# Mutating a nanobody against Streptomyces SLV.32

Target, SLV.32 from Streptomyces: MWLPAPEMRGRLRRAAGFTQAQVAQALGVGRVQVARWETGYADPSGVRRTAYSRLLRELMRQHPEASPTAATT

Starting nanobody, numbered sequentially rather than by an antibody scheme: QVQLVESGGGLVQPGGSLRLSCAASGFNMVLYSMNWVRQPPGKGLEWVSDINSLYESITYVDSVEGRFTIIRDNDKKMVYLQMTSLKTEDTAVYYCAKDQGGGGRDNLEHEGQGTQVTVSS

Backbone model:
Amino acid sequence: MWLPAPEMRGRLRRAAGFTQAQVAQALGVGRVQVARWETGYADPSGVRRTAYSRLLRELMRQHPEASPTAATT
Amino acid sequence: QVQLVESGGGLVQPGGSLRLSCAASGFNMVLYSMNWVRQPPGKGLEWVSDINSLYESITYVDSVEGRFTIIRDNDKKMVYLQMTSLKTEDTAVYYCAKDQGGGGRDNLEHEGQGTQVTVSS
Repeated sequence: MWLPAPEMRGRLRRAAGFTQAQVAQALGVGRVQVARWETGYADPSGVRRTAYSRLLRELMRQHPEASPTAATT
Repeated sequence: QVQLVESGGGLVQPGGSLRLSCAASGFNMVLYSMNWVRQPPGKGLEWVSDINSLYESITYVDSVEGRFTIIRDNDKKMVYLQMTSLKTEDTAVYYCAKDQGGGGRDNLEHEGQGTQVTVSS
């Protein structure tokens, strides 16, 4: 499953008003793991990657303003 | 604030069908499992079903599996429970509930008055 760039992941989360802890709880990981995903130190794999991709794709739908590409003329 | 408003209950005969609705507001549903729970007359709450969109998982209590279907519409902020082959033991007040994330059933949040389902001949 495709994931947006690490810096976009945090931007989408903040646009939605979610904390890293809330995302972590929803995905069954620790908050530090979400922080690592948002800084590019790690990527999720397996079913967790699929679940994270679904979350971020939905957040891109809900918050098109968080994407620099969506903001282009 | 989280609000969950149930509707669609009624009186039906055994073998009948009913579709319950839950209108959600005040939170973003994508992060949470949505649940149906019920309270039979004079008894405590019984968990019925849940649905999680991040992991695409759906589960039911054994007594309703094959008869009930939980449905989730994030765009409309609605959760439904399609009930078929209803039995008298399904008589209860039905509540919609959200978890705190991650599928925990011990910390379900329900704020509505529920909707009465009565299965009687």

Every structure and outcome here was predicted by computer, and none was measured in an experiment.

## Trial 1: Y to I at position 32, S to K at 53, Y to N at 55

The predicted outcome of these mutations was a large loss of affinity relative to the parent, here the starting design. Binder Y55 had packed against target L27, V47 and A51 and hydrogen-bonded to the L27 backbone, while Y32 and S53 only grazed the target. Losing the Y55 ring was a plausible cause, but the variant could not be placed reliably.

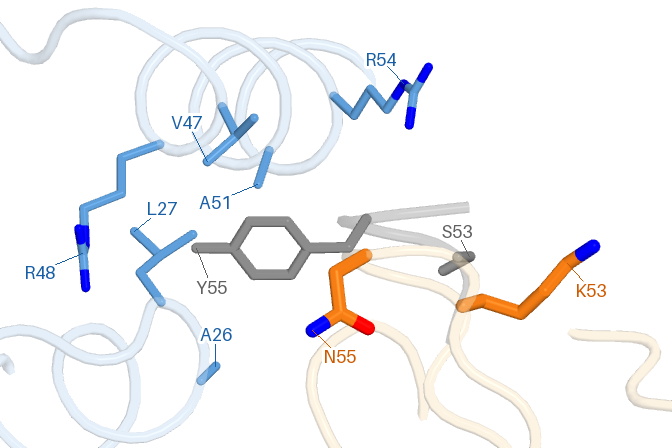
Y to N at position 55 and S to K at 53 near target L27, A51 and R54, with old side chains gray, new ones orange and target residues blue. In every panel, a dashed line is a polar contact in that particular model; the text counts only contacts that most of the models share.

## Trial 2: Y to P at position 55

With proline at 55, the binder likely ranked far below the parent. No dependable complex emerged, but proline lacks tyrosine's reach and hydroxyl, and may also have distorted the loop.

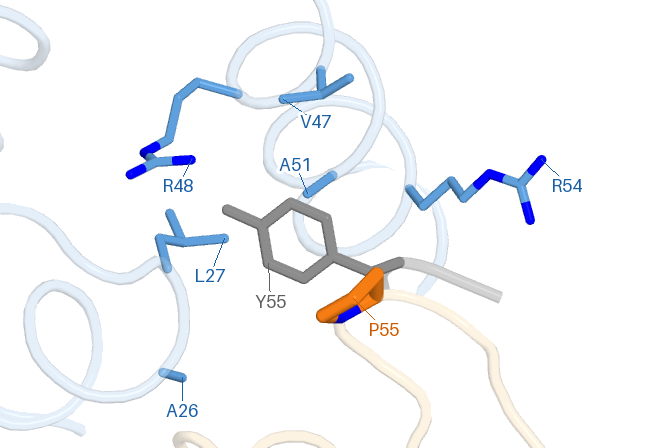
Y to P at position 55, beside target L27, V47 and A51.

## Trial 3: L to Y at position 31, L to T at 54, Y to L at 55

These mutations yielded a binder predicted to grip much less firmly than the parent. Binder L31 had nestled among target F18, Q22, V23, A26 and L55, a mostly hydrophobic patch, and binder L54 had also leaned on target L55. With three packing residues replaced and the new arrangement uncertain, none could be singled out.

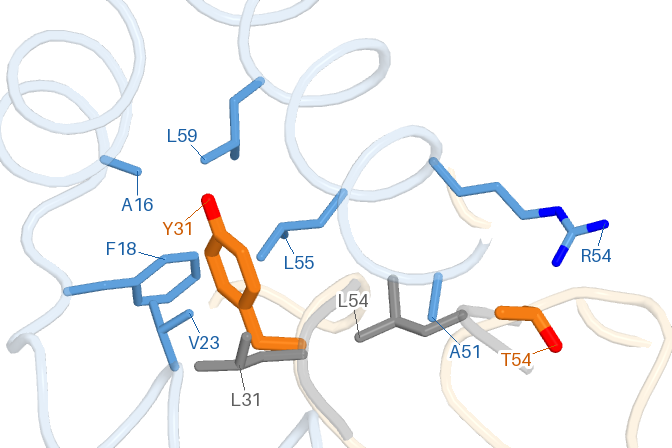
L to Y at position 31 and L to T at 54, overlaid on the parent's pose near target F18, V23 and L55.

## Trial 4: L to W at position 31, L to I at 54, G to A at 101

Once the binder took on this set, its predicted engagement was severely impaired. Tryptophan may have overfilled the space around binder L31, and isoleucine branches closer to the backbone than leucine, but there was no trustworthy structure to check either effect.

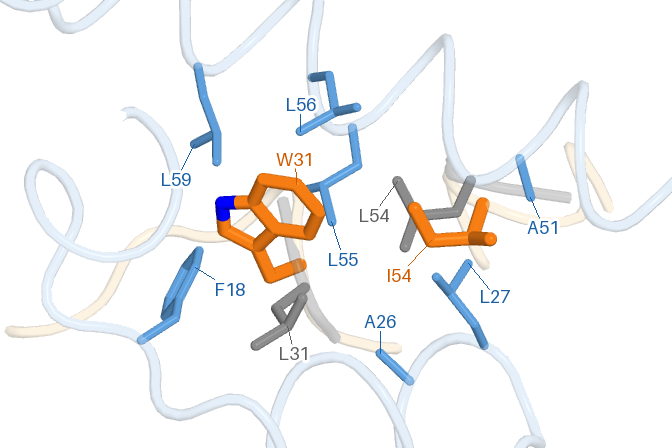
L to W at position 31 and L to I at 54, overlaid on the parent's pose near target F18, A26 and L55.

## Trial 5: G to P at position 101

For proline at 101, the prediction was a loss of affinity, with no settled binding mode. Binder G101 had only brushed target Q25 and A26, so contacts explained little. The loop may have needed a shape that proline forbids.

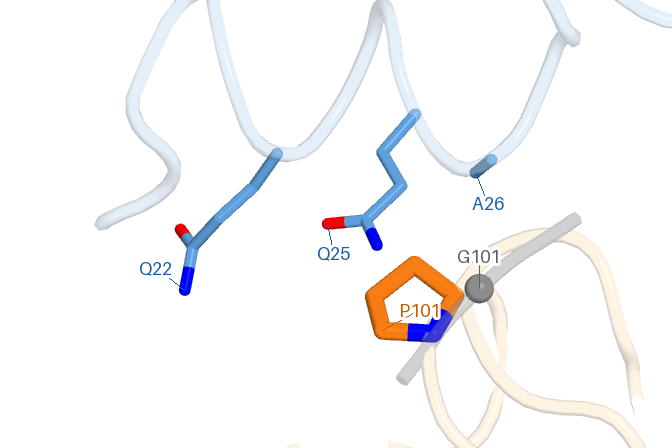
G to P at position 101, near target Q22, Q25 and A26.

## Trial 6: S to K at position 57, Q to F at 100, G to S at 101

With these mutations, the binder likely fell below the parent. The backbone of binder Q100 had hydrogen-bonded to target Q25, whereas S57 had no lasting contact. Changing positions 100 and 101 together could have disturbed that bond, though the variant's placement was unresolved.

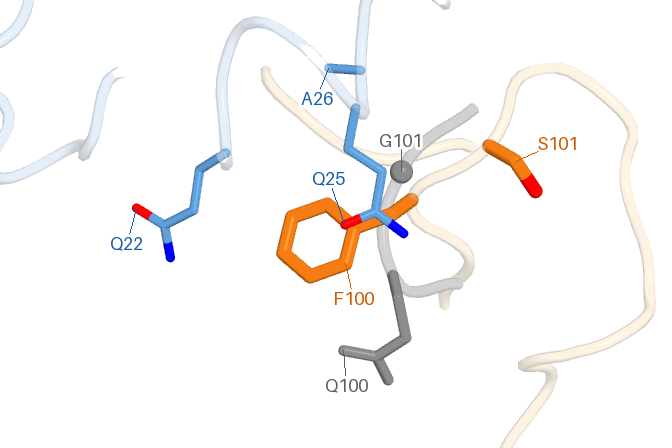
Q to F at position 100 and G to S at 101, near target Q22, Q25 and A26.

## Trial 7: N to L at position 28, L to Y at 54, Q to L at 100

This combination gave a far weaker predicted grip than the parent's, and no reliable complex. Binder N28 had rested on target F18 and hydrogen-bonded to Q62, a bond that leucine's side chain cannot make. Crowding by tyrosine at 54 was another possible cause.

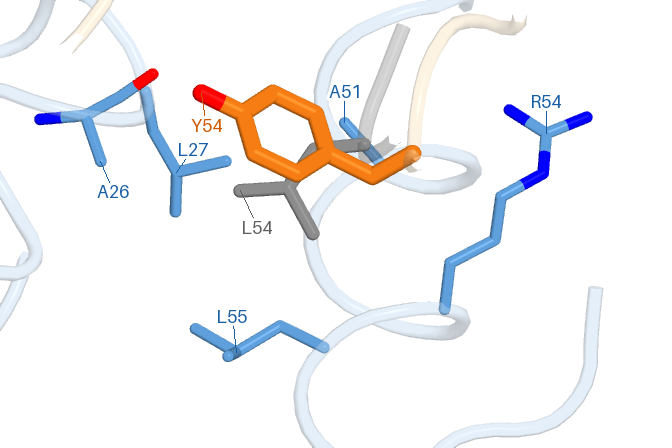
L to Y at position 54, overlaid on the parent's pose near target A51, R54 and L55.

## Trial 8: L to Q at position 54

With glutamine at 54, engagement was expected to be badly impaired. Binder L54 had packed against target L55 while its backbone hydrogen-bonded to target R54. The new geometry was uncertain, but glutamine offers the same backbone, which pointed to a polar side chain being unsuited to this hydrophobic contact.

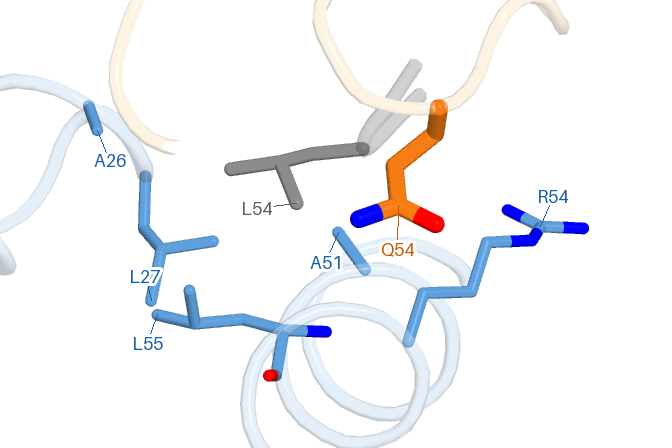
L to Q at position 54, overlaid on the parent's pose near target R54 and L55.

## Trial 9: L to P at position 31, E to D at 56, G to L at 102

The computed outcome here was a steep loss of affinity, without a credible bound structure. Proline probably gave up much of binder L31's packing, and the shorter aspartate may have strained the salt bridge that E56 had made with target R54. Binder G102 had hardly touched the target.

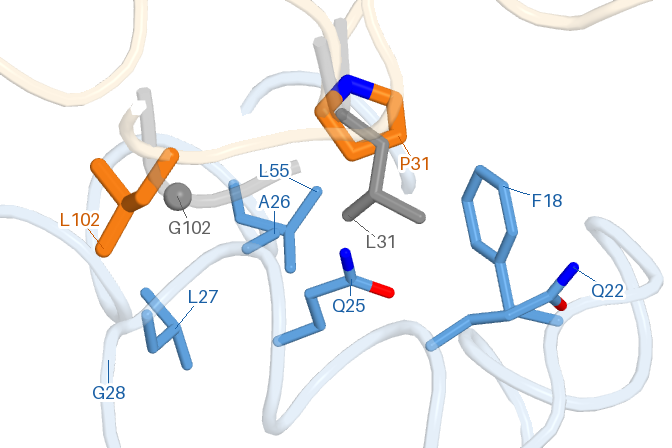
L to P at position 31 and G to L at 102, near target F18, Q25, A26 and L55.

## Trial 10: L to F at position 31

Carrying phenylalanine at 31, the binder likely ranked far beneath the parent and could not be positioned with confidence. Both residues are hydrophobic, which suggested that the patch around target F18, V23 and L55 needed leucine's size and branched shape as well.

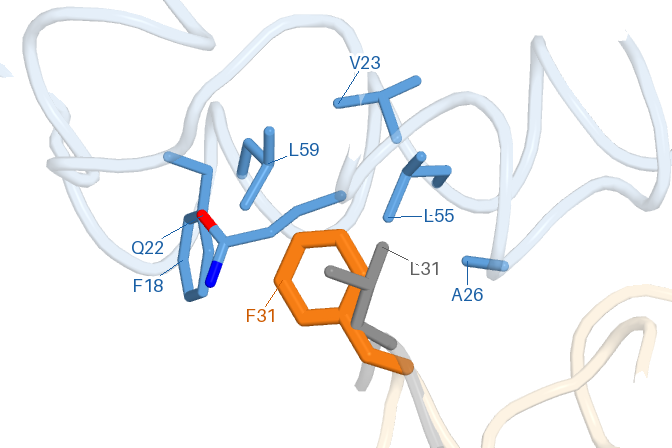
L to F at position 31, among target F18, V23, A26 and L55.

## Trial 11: Y to L at position 32, Y to K at 55, G to M at 101

These mutations produced a binder modelled to hold on much less firmly than the parent. Lysine at 55 would bring a charge to the nonpolar surface of target L27, V47 and A51. That was a reasonable suspect, but two accompanying mutations and an unclear pose left the cause open.

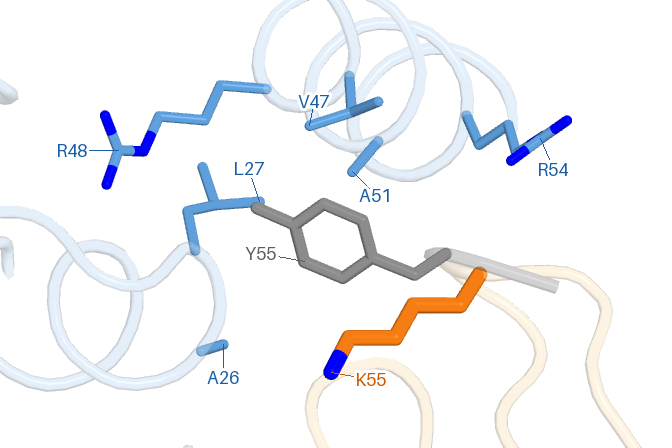
Y to K at position 55, beside target L27, V47 and A51.

## Trial 12: D to E at position 106

When the binder took on glutamate at 106, its predicted engagement was enhanced, and this variant replaced the starting design as the parent. The mutation kept the charge and added one methylene. Neither residue touched the target consistently, so contacts did not explain the gain.

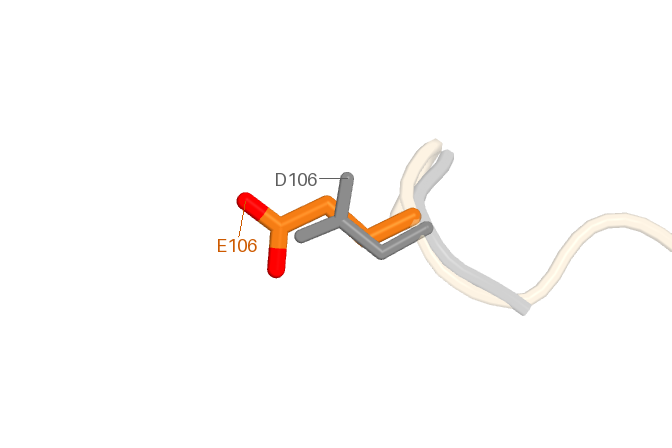
D to E at position 106, with no target residue near enough to draw.

## Trial 13: L to Y at position 31

For tyrosine at 31, the predicted result was a large drop in affinity against the new parent. No convincing pose was found. As with phenylalanine, a rigid ring probably fitted poorly where leucine had sat among target F18, V23 and L55.

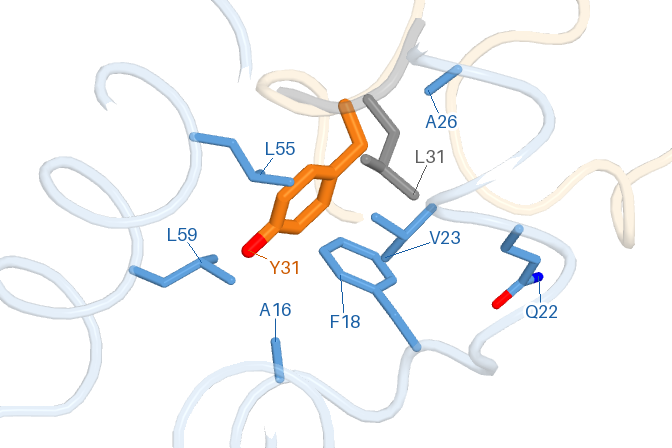
L to Y at position 31, overlaid on the parent's pose near target F18, V23 and L55.

## Trial 14: Y to F at position 55

With phenylalanine at 55, the binder likely ranked above the parent, and the mutation was carried forward. The ring still lay against target L27 and A51 but lost the V47 contact and the hydrogen bond to the L27 backbone. Meanwhile, binder L54 gained packing against target R54. The hydroxyl thus seemed dispensable, and removing it may have let the loop settle differently.

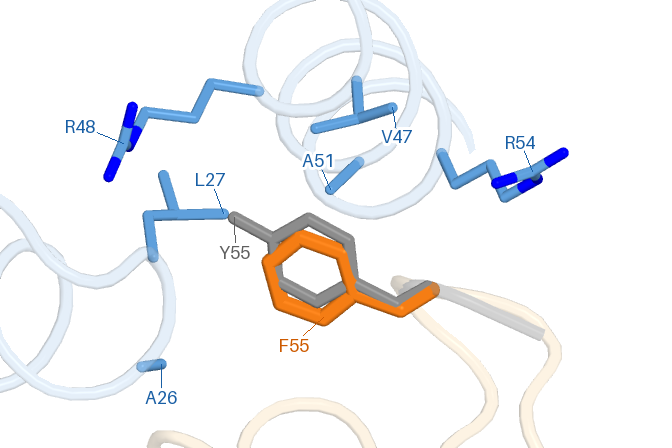
Y to F at position 55, beside target L27, V47 and A51.

## Trial 15: S to W at position 53, F to Y at 55, Q to L at 100

Together these yielded a binder predicted to grip more firmly, and it became the parent. Where serine had only grazed target R54, binder W53 packed against R54 and E58 and hydrogen-bonded to R54 through its backbone. A broad indole ring suits the aliphatic stems of such charged residues.

Binder Y55 recovered its original contacts, and L100 traded a backbone hydrogen bond to target Q25 for packing along helical Q22, Q25 and A26. In exchange, binder L54 lost both its contacts with target R54, and binder V30 left target L55. The added packing at 53 and 100 plausibly drove the gain, but neither mutation was tested alone.

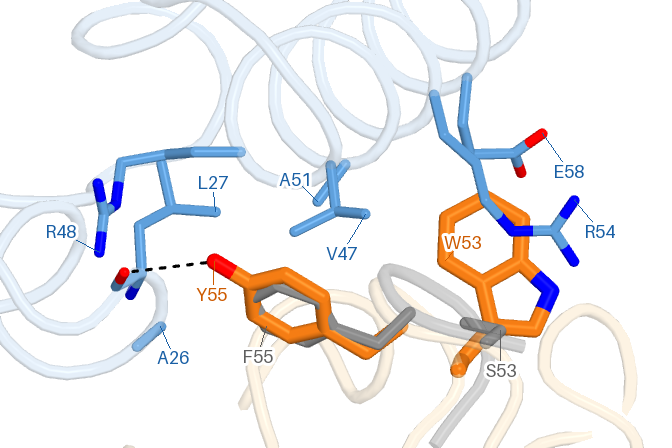
F to Y at position 55 and S to W at 53, near target L27, A51, R54 and E58.

## Trial 16: L to R at position 100

With arginine at 100, predicted engagement was roughly preserved, and the parent kept leucine. Binder R100 only skimmed target Q25, while binder V30 and L31 lost contact with target E58 and V23, respectively. New hydrogen bonds from the backbones of binder G101 and G102 to target Q25 may have offset the lost packing.

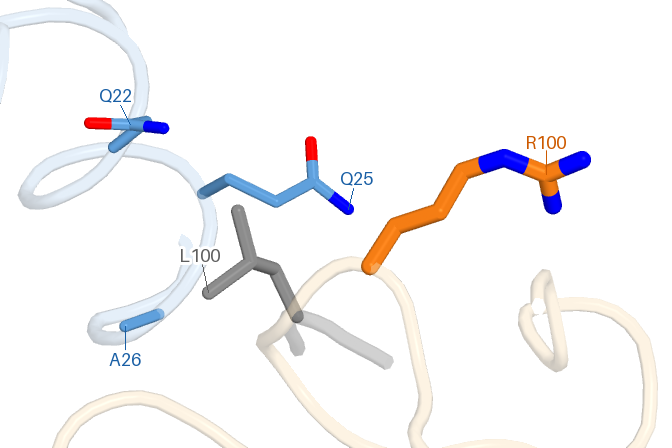
L to R at position 100, near target Q22, Q25 and A26.

## Trial 17: L to F at position 31

On this parent too, the predicted outcome for phenylalanine was a large loss of affinity. Binder F31 kept target F18, V23 and L55 but lost Q22 and A26, supporting the idea that a flat ring could not fill the site as leucine did.

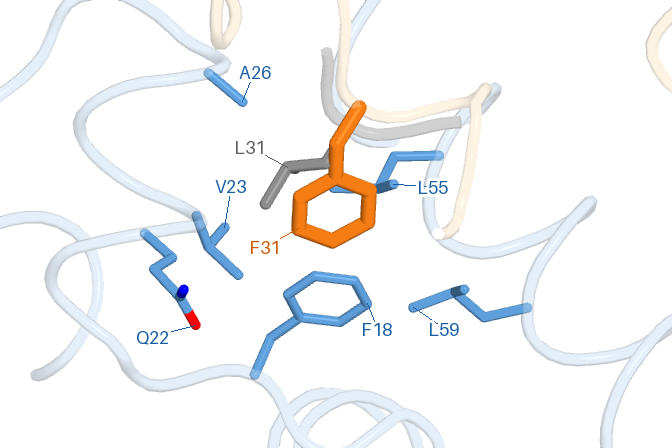
L to F at position 31, among target F18, Q22, V23, A26 and L55.

## Trial 18: W to D at position 53, L to F at 100, N to G at 107

With this trio, the binder likely ranked far below the parent and had no well-defined pose. Aspartate removed the indole and would put a negative charge near target E58. Phenylalanine at 100 might also have fitted poorly, whereas binder N107 had no stable contact to lose.

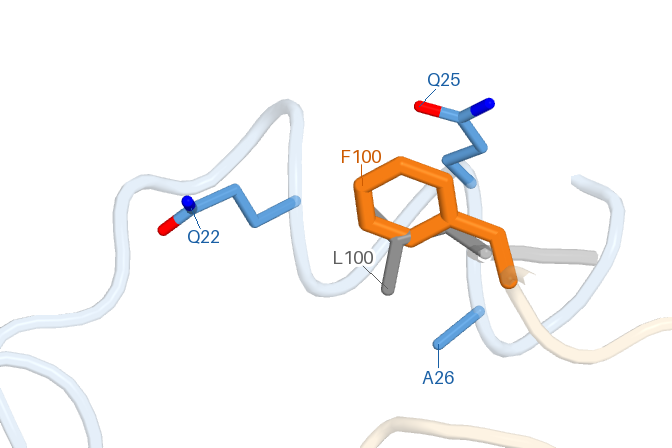
L to F at position 100, near target Q22, Q25 and A26.

## Trial 19: V to I at position 30, L to P at 100, G to T at 101

These mutations left a binder expected to grip less firmly than the parent. Binder I30 kept target F18 but swapped E58 for L55, P100 packed only against target Q25, and T101 barely reached it. Binder N28 also lost its hydrogen bond to target Q62, and L31 its contact with target V23. The losses could not be assigned to one mutation.

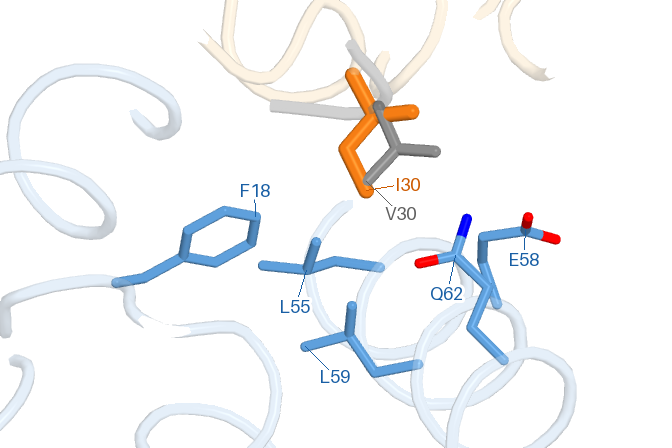
V to I at position 30, near target F18, L55, E58 and Q62.

## The overall best design and what the predictions favor

The best design came from trial 15 and was predicted to bind far better than the start. It carried S to W at position 53, Q to L at 100 and D to E at 106.

Its sequence: QVQLVESGGGLVQPGGSLRLSCAASGFNMVLYSMNWVRQPPGKGLEWVSDINWLYESITYVDSVEGRFTIIRDNDKKMVYLQMTSLKTEDTAVYYCAKDLGGGGRENLEHEGQGTQVTVSS

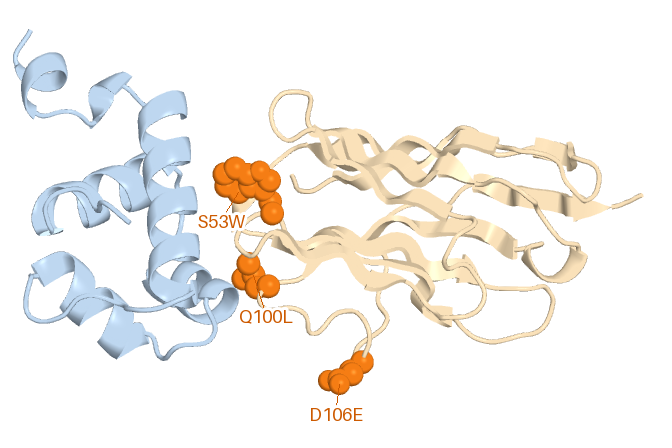
The final complex, with the target pale blue, the binder pale orange and side chains that differ from the start as orange spheres.

Against SLV.32, the predictions favor a closely fitted hydrophobic core: leucine at binder position 31 for the patch around target F18 and V23, leucine at 54 against target L55, and tyrosine or phenylalanine at 55 over target L27 and A51. Around it, the best design kept polar links from binder N28, E56 and D75 to target Q62, R54 and R61, respectively, though none was tested alone.

They also favor tryptophan at binder position 53 in combination with leucine or arginine at 100, and, for unexplained reasons, glutamate at 106. They argue against aromatic rings at 31, a polar residue such as glutamine at 54, giving up the aromatic ring at 55, and proline at 101.